The target is the ribonuclease P protein component from Porphyromonas.

Target sequence: MSKATFPKSQRLYLNSHKERVFSSRTGFVAYPFKVVYACGKEVDMLAPVELLVSVPKKRLKHAVDRNLVKRRTKEAYRLHKNELLAQAEKSFGLLVAFLYIGDGISSYSAIEQGVKKALRKLTEVCRSLERKEETE

Starting nanobody, numbered sequentially along its chain: QVQLQESGGGLVQPGGSLRLSCAASGSTDFIYRMGWYRQAPGKQRELVAAIDEDGNPKYADSVKGRFTISRDNAKNTVYLQMNSLKPEDTAVYYCTAYDPLYFEDYWGQGTQVTVSS

Predicted starting complex, target first:
Amino acid sequence: MSKATFPKSQRLYLNSHKERVFSSRTGFVAYPFKVVYACGKEVDMLAPVELLVSVPKKRLKHAVDRNLVKRRTKEAYRLHKNELLAQAEKSFGLLVAFLYIGDGISSYSAIEQGVKKALRKLTEVCRSLERKEETE
Amino acid sequence: QVQLQESGGGLVQPGGSLRLSCAASGSTDFIYRMGWYRQAPGKQRELVAAIDEDGNPKYADSVKGRFTISRDNAKNTVYLQMNSLKPEDTAVYYCTAYDPLYFEDYWGQGTQVTVSS
């Protein structure tokens, strides 16, 4: 089927996997997100990429607003993820967290641009890991 | 910019109990892990207990079964219930917090726990 989905296997939810990501001290900004990530080497990965989207209560007080941002982010990810997934499958995979740092409720267009930027940079991370392995 | 304020230390007899509290304030949006380290005179600082934002604890072997860590995410506060205290638990106890937004570890100023007759 050609239907774009975001199944549970592509979601970062296992506590050991979350600890790996948040202990990596590795990331970059793709506004409105801070992106934190870790290589999936020696991890029993559920999928080539596992993604968590975090929108803290202190940044957006109302649950409906947090859920709107999460939904917009997941929709943009669902639509643009395929190149990253293909590249990560050739490598060790990636554990990824998107931490929302926007001021207020970002528009879908702003969120989509941030997601696309994040995915492009993560794809290059996968390619960079592949190049390093080749030179060893 | 996260500030940590410990409370609850003091002097207790062996076998007694204390409850430490630590409140985080400032830029607390993404505090992932909070915990406690301790340092006795002449010794290296060591992990006592840590707890992540989902409530999963970790303990040093020397305190398992006697200490319980818990966390109130709404208050950004971590608690350490210390039971069956021993003289070797005597140390300065430091609250810690880790924020992956900035990749920063924050430390409190410490609270003294003394277990003595």

Every structure and outcome here is computed, and none comes from measurement.

## Variant 1

Q: Is Asp54Trp/Gly55Leu/Tyr98Phe predicted to help or harm binding? In the binder's CDR2, Asp54 forms a salt bridge with target Lys18, and Gly55 has no steady contact. In CDR3, Tyr98 lies against target Phe22 and Arg25 and hydrogen-bonds to the Phe22 backbone.

A: It harms predicted binding, so the starting design remains the current lead. Trp54 rests on target Lys18, Phe22 and Leu52, while Leu55 finds no partner. Phe98 keeps its packing but lacks the hydrogen-bonding hydroxyl, which may contribute to the loss.

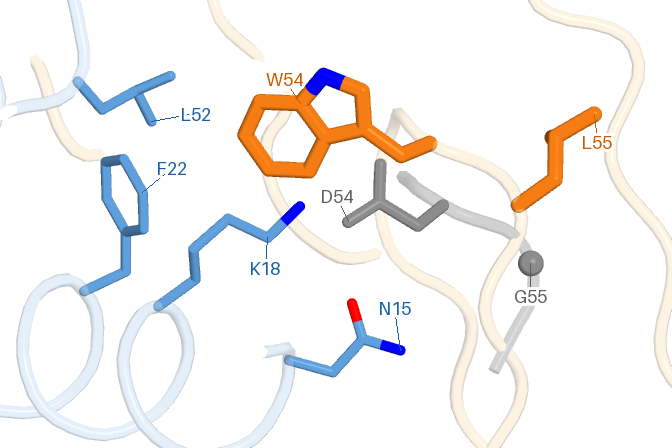
Asp54Trp/Gly55Leu near target Lys18, Phe22 and Leu52, with old side chains gray, new ones orange and target residues blue. These views use one predicted model apiece and draw its polar contacts as dashes; the text follows the consensus of the predictions, so the two can differ.

## Variant 2

Q: Which way does predicted affinity move with Arg33Thr/Asp54Trp/Tyr98Phe? Arg33, in CDR1, hydrogen-bonds to target Ser23, while Asp54 and Tyr98 bond to target Lys18 and the Phe22 backbone.

A: Sharply downward. Trp54 packs as before, but Thr33 makes no lasting contact and Phe98 touches only target Arg25. Losing several polar links together may outweigh the added packing.

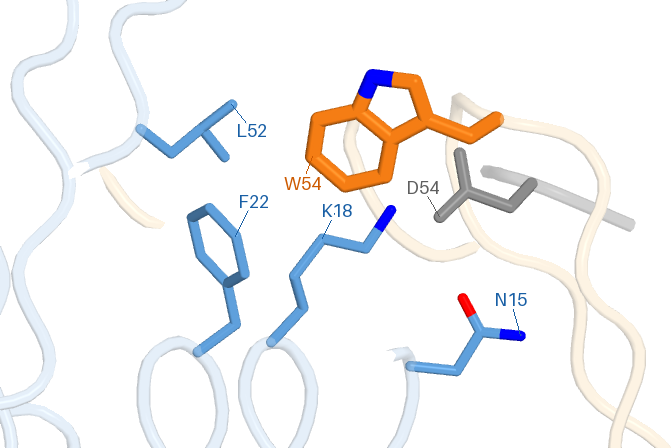
Asp54Trp beside target Lys18, Phe22 and Leu52.

## Variant 3

Q: Is modelled binding preserved with Asp52Asn/Asp54Trp/Gly55Leu? Of these CDR2 residues, only Asp54 has a steady partner, target Lys18.

A: Preserved and improved, making this the current lead. Asn52 hydrogen-bonds to target Asn15 and Glu19, and Trp54 covers target Lys18, Phe22 and Leu52. A neutral amide probably suits the acidic Glu19 better than aspartate does. The advantage over variant 1 could come from gaining Asn52, keeping Tyr98, or both.

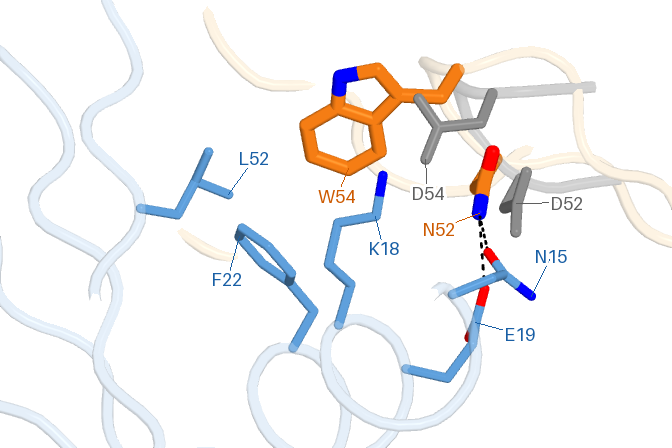
Asp52Asn/Asp54Trp near target Asn15, Lys18, Glu19 and Phe22.

## Variant 4

Q: Does Trp54Asp/Asn56Arg/Pro100Val tend to improve or spoil predicted binding? Trp54 covers target Lys18, Phe22 and Leu52, Asn56 hydrogen-bonds to target Asn15, and CDR3's Pro100 meets target Phe22 and Leu99.

A: It seems to do neither, and the current lead stays. Asp54 only grazes the target, Arg56 touches Asn15 without a hydrogen bond, and Val100 keeps just Phe22. The contacts do not explain why these losses cost so little.

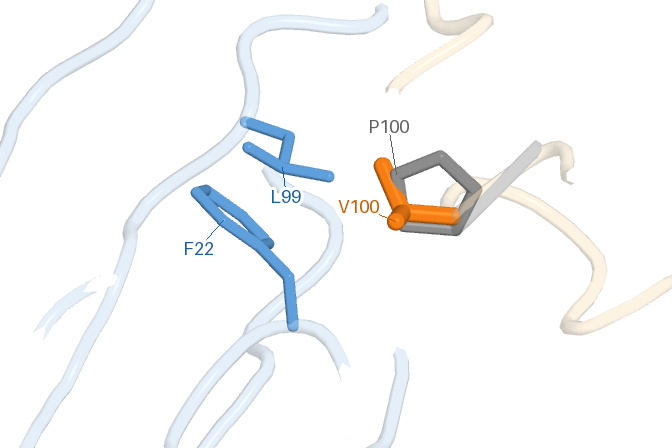
Pro100Val beside target Phe22 and Leu99.

## Variant 5

Q: Does Leu101Glu/Phe103His help or harm modelled binding? In CDR3, the backbones of Leu101 and Phe103 hydrogen-bond to target Lys34 and Arg25, respectively. Phe103 also nestles among target Arg25, Thr26, Gly27, Lys34 and Val36.

A: It harms it greatly, and the binder cannot be placed reliably. Despite its positive charges, this patch may prefer nonpolar partners, since lysine and arginine have long hydrocarbon stems.

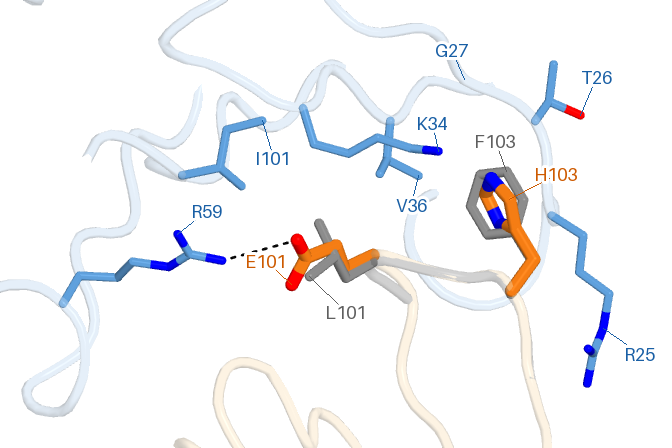
Leu101Glu/Phe103His near target Arg25, Lys34 and Val36.

## Variant 6

Q: Where does computed affinity go with Leu55Asp/Tyr98Phe/Phe103Leu? Leu55 has no steady partner, Tyr98 bonds to the target's Phe22 backbone, and Phe103 spans the patch between target Arg25 and Val36.

A: Far downward, with no dependable binding arrangement. Losing the Phe103 ring and Tyr98 hydroxyl is a plausible cause, though the mutations cannot be separated.

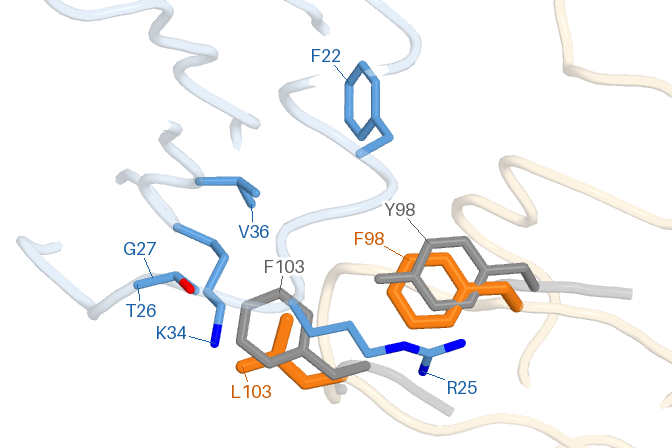
Tyr98Phe/Phe103Leu near target Phe22, Arg25 and Val36.

## Variant 7

Q: Does predicted binding survive Trp54Phe/Phe103Ile? Trp54 contacts target Lys18, Phe22 and Leu52, and Phe103 fills the patch beside target Arg25.

A: No, it is much reduced. Phe54 loses Leu52, while Ile103 touches only Arg25 and loses the backbone bond. Binder Asn52 and Tyr98 also lose their hydrogen bonds, suggesting that the smaller side chains loosen the wider interface.

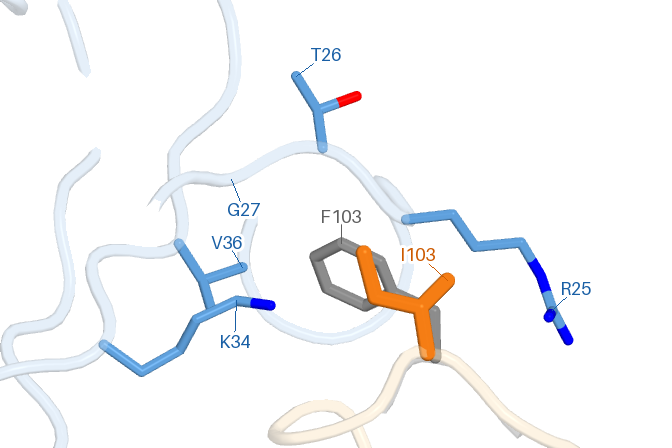
Phe103Ile against target Arg25, Thr26, Gly27, Lys34 and Val36.

## Variant 8

Q: Is Leu101Phe/Phe103Trp/Asp105Tyr expected to improve or spoil binding? Leu101 and Phe103 both lean on target Lys34, and their CDR3 neighbor Asp105 forms a salt bridge with target Arg25.

A: It is expected to spoil it badly, and the binder's position becomes uncertain. Bulkier rings may crowd this patch, and tyrosine cannot replace the salt bridge.

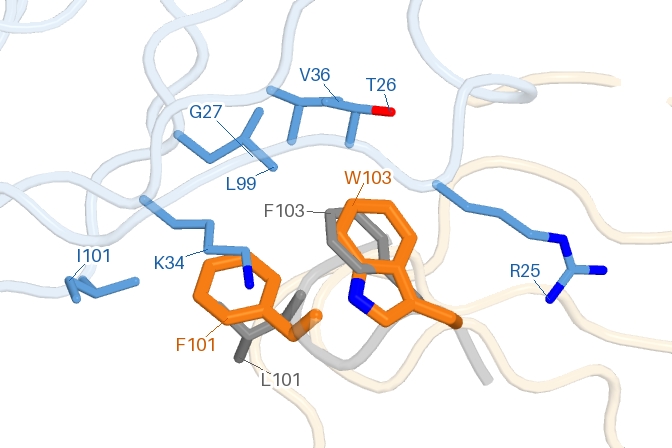
Leu101Phe/Phe103Trp near target Arg25, Lys34 and Val36.

## Variant 9

Q: Does Asn56Ser/Asp105Gly help or harm computed binding? Asn56 hydrogen-bonds to target Asn15, and Asp105 pairs with target Arg25.

A: It harms it severely, leaving no trustworthy complex to inspect. Glycine removes a charge and may loosen CDR3. That seems the likelier cause, since variant 4 tolerates replacing Asn56.

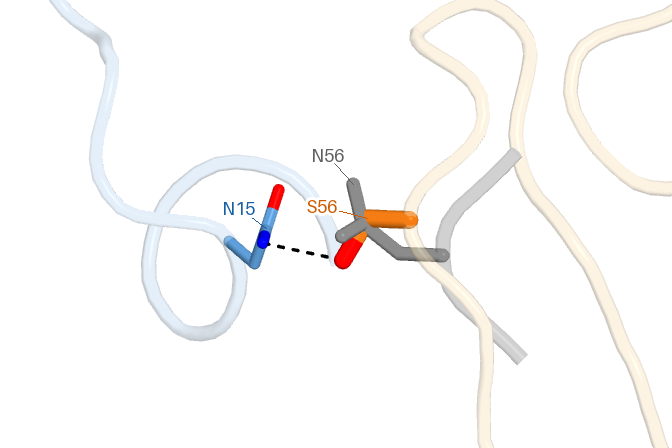
Asn56Ser beside target Asn15.

## Variant 10

Q: Which direction does predicted affinity take with Phe30Gly/Tyr32Leu/Phe103Trp? In CDR1, Phe30 rests on target Pro56 and Leu99, while Tyr32 touches target Phe22 and hydrogen-bonds to target Glu19. Phe103 occupies the patch by target Arg25.

A: Steeply downward, without a reliable placement. Removing the CDR1 rings probably costs packing, and tryptophan may be too large at position 103.

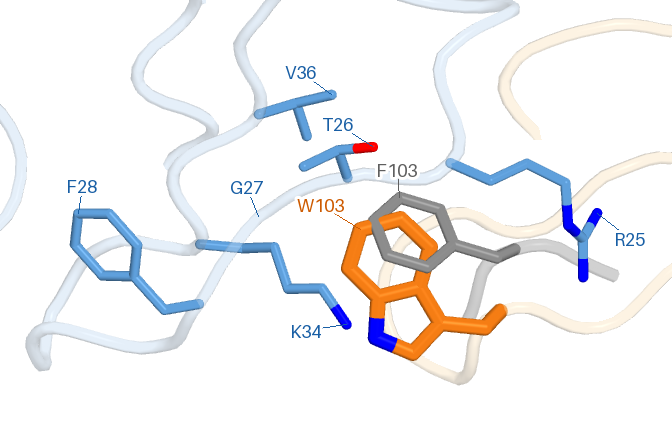
Phe103Trp near target Arg25, Gly27, Phe28 and Val36.

## Variant 11

Q: Is modelled binding preserved with Pro100Ile/Glu104Lys? In CDR3, Pro100 sits against target Phe22 and Leu99, and Glu104 only brushes target Arg25.

A: Preserved and improved, so this becomes the current lead. Ile100 keeps both partners and adds target Val36, binder Phe30 gains target Ile101, and Lys104 remains peripheral. Fuller hydrophobic packing likely outweighs the hydrogen bonds lost from Asn52 to target Asn15 and from Tyr98 to target Phe22, though neither mutation is tested alone.

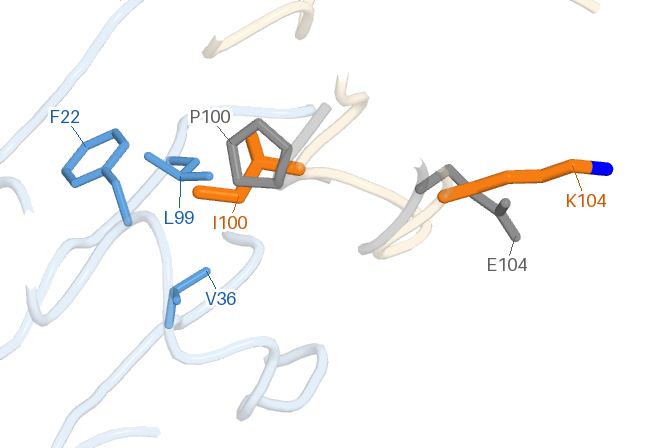
Pro100Ile/Glu104Lys with target Phe22, Val36 and Leu99.

## Variant 12

Q: Does Tyr98His/Phe103Asp tend to improve or spoil predicted binding? Both original rings lie against target Arg25, with Phe103 extending to target Lys34 and Val36.

A: It spoils it by a wide margin, and no clear binding geometry emerges. The nearby positive charges apparently cannot make aspartate a substitute for a broad nonpolar ring, although His98 may share the blame.

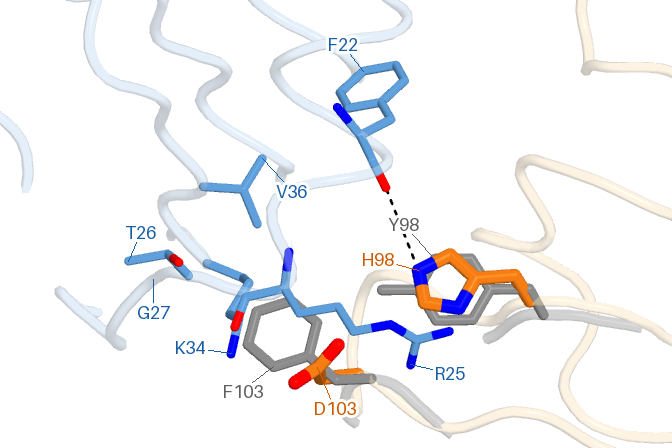
Tyr98His/Phe103Asp near target Phe22, Arg25 and Lys34.

## Variant 13

Q: Does Asn52Thr/Trp54Asp help or harm modelled binding? Asn52 hydrogen-bonds to target Glu19, and Trp54 rests on target Lys18 and Phe22.

A: Neither, really, so the current lead is kept. Thr52 touches Glu19 and Asp54 restores the salt bridge to Lys18, while other contacts rearrange. Charge pairing may roughly replace ring packing at position 54.

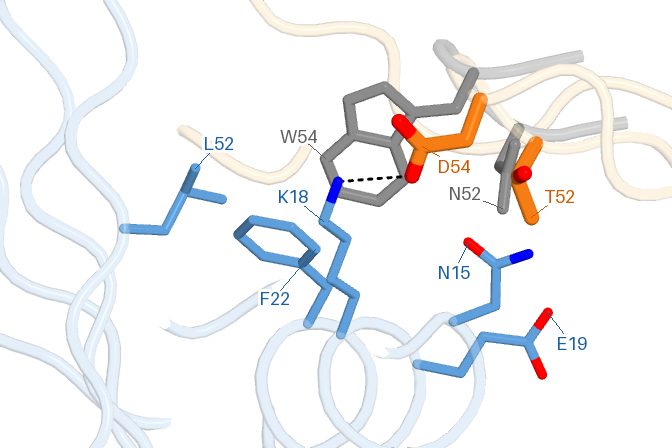
Asn52Thr/Trp54Asp near target Lys18, Glu19 and Phe22.

## Variant 14

Q: Which way does computed affinity move with Arg33Trp/Tyr98Phe/Phe103Leu? Arg33 now pairs with target Glu19 and bonds to target Ser23. Tyr98 and Phe103 both contact target Arg25.

A: A long way downward. Trp33 touches Glu19 without the polar links, and Phe98 stays on Arg25. Leu103 reaches only target Arg25 and Thr26 and loses its backbone bond, again suggesting that this patch needs phenylalanine's flat ring.

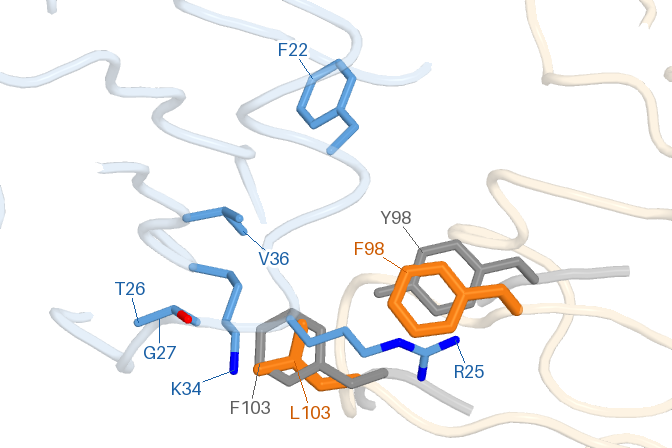
Tyr98Phe/Phe103Leu beside target Arg25, Thr26 and Val36.

## Variant 15

Q: Is predicted binding preserved with Arg33Thr/Leu55Tyr/Asn56Pro? Arg33 bonds to target Glu19 and Ser23 but lies near the like charge of target Arg25. Leu55 has no steady contact, and Asn56 skims target Asn15.

A: Preserved and improved, and this becomes the current lead. The binder shifts: Tyr55 lies across target Asn15, Lys18 and Glu19, Pro56 meets target Asn15, and Thr33 has no steady partner. In CDR1, the Thr28 and Ile31 backbones gain hydrogen bonds to target Lys58, while Asp29 loses its salt bridge to target Arg59. New packing and relief of charge repulsion may both contribute.

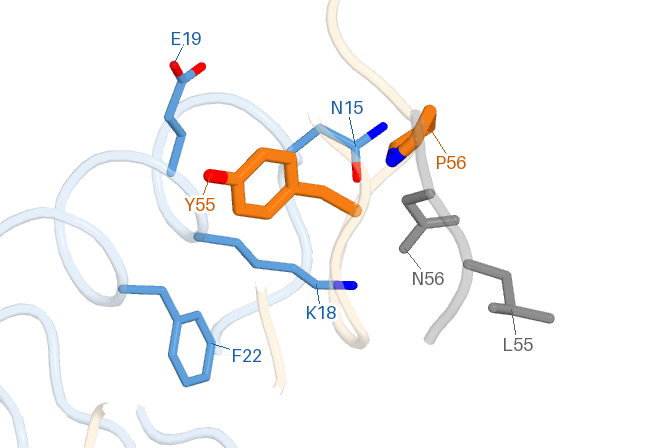
Leu55Tyr/Asn56Pro near target Asn15, Lys18 and Glu19, with the old binder overlaid on the new pose.

## What the target favors

Variant 15 is the best overall and is predicted to bind far better than the start. It carries Arg33Thr/Asp52Asn/Asp54Trp/Gly55Tyr/Asn56Pro/Pro100Ile/Glu104Lys.

Final sequence: QVQLQESGGGLVQPGGSLRLSCAASGSTDFIYTMGWYRQAPGKQRELVAAINEWYPPKYADSVKGRFTISRDNAKNTVYLQMNSLKPEDTAVYYCTAYDILYFKDYWGQGTQVTVSS

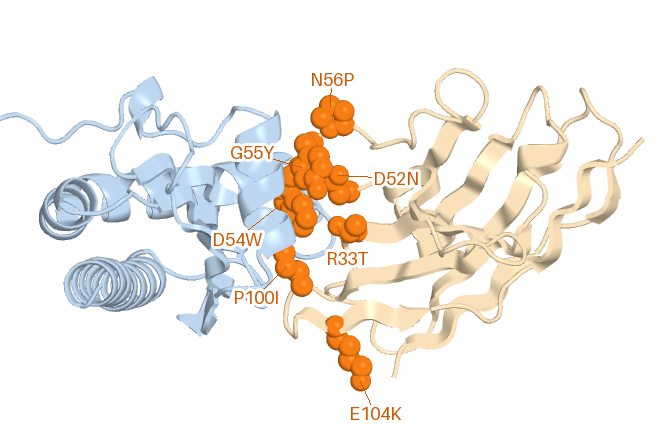
The final complex, with the target pale blue, the binder pale orange and side chains that differ from the start as orange spheres.

In the binder's CDR3, the predictions favor Phe103 across the target's Arg25 and Val36 patch, Leu101 against target Lys34, and a branched hydrophobic Ile100 reaching target Phe22, Val36 and Leu99. Tyr98 and an acidic Asp105 complete the hold on target Arg25.

In CDR2, they favor a neutral residue at 52, with Trp54, Tyr55 and Pro56 along the target helix from Asn15 to Phe22, although aspartate at 54 is tolerated in some combinations. CDR1 supplies aromatic packing at 30 and 32 and backbone bonds to target Lys58.

The predictions argue against replacing Phe103, Tyr98, Leu101 or Asp105. Every variant that does so fares worse, though always alongside other mutations. The evidence is broadest for Phe103, where aliphatic, larger and polar replacements all accompany large predicted losses.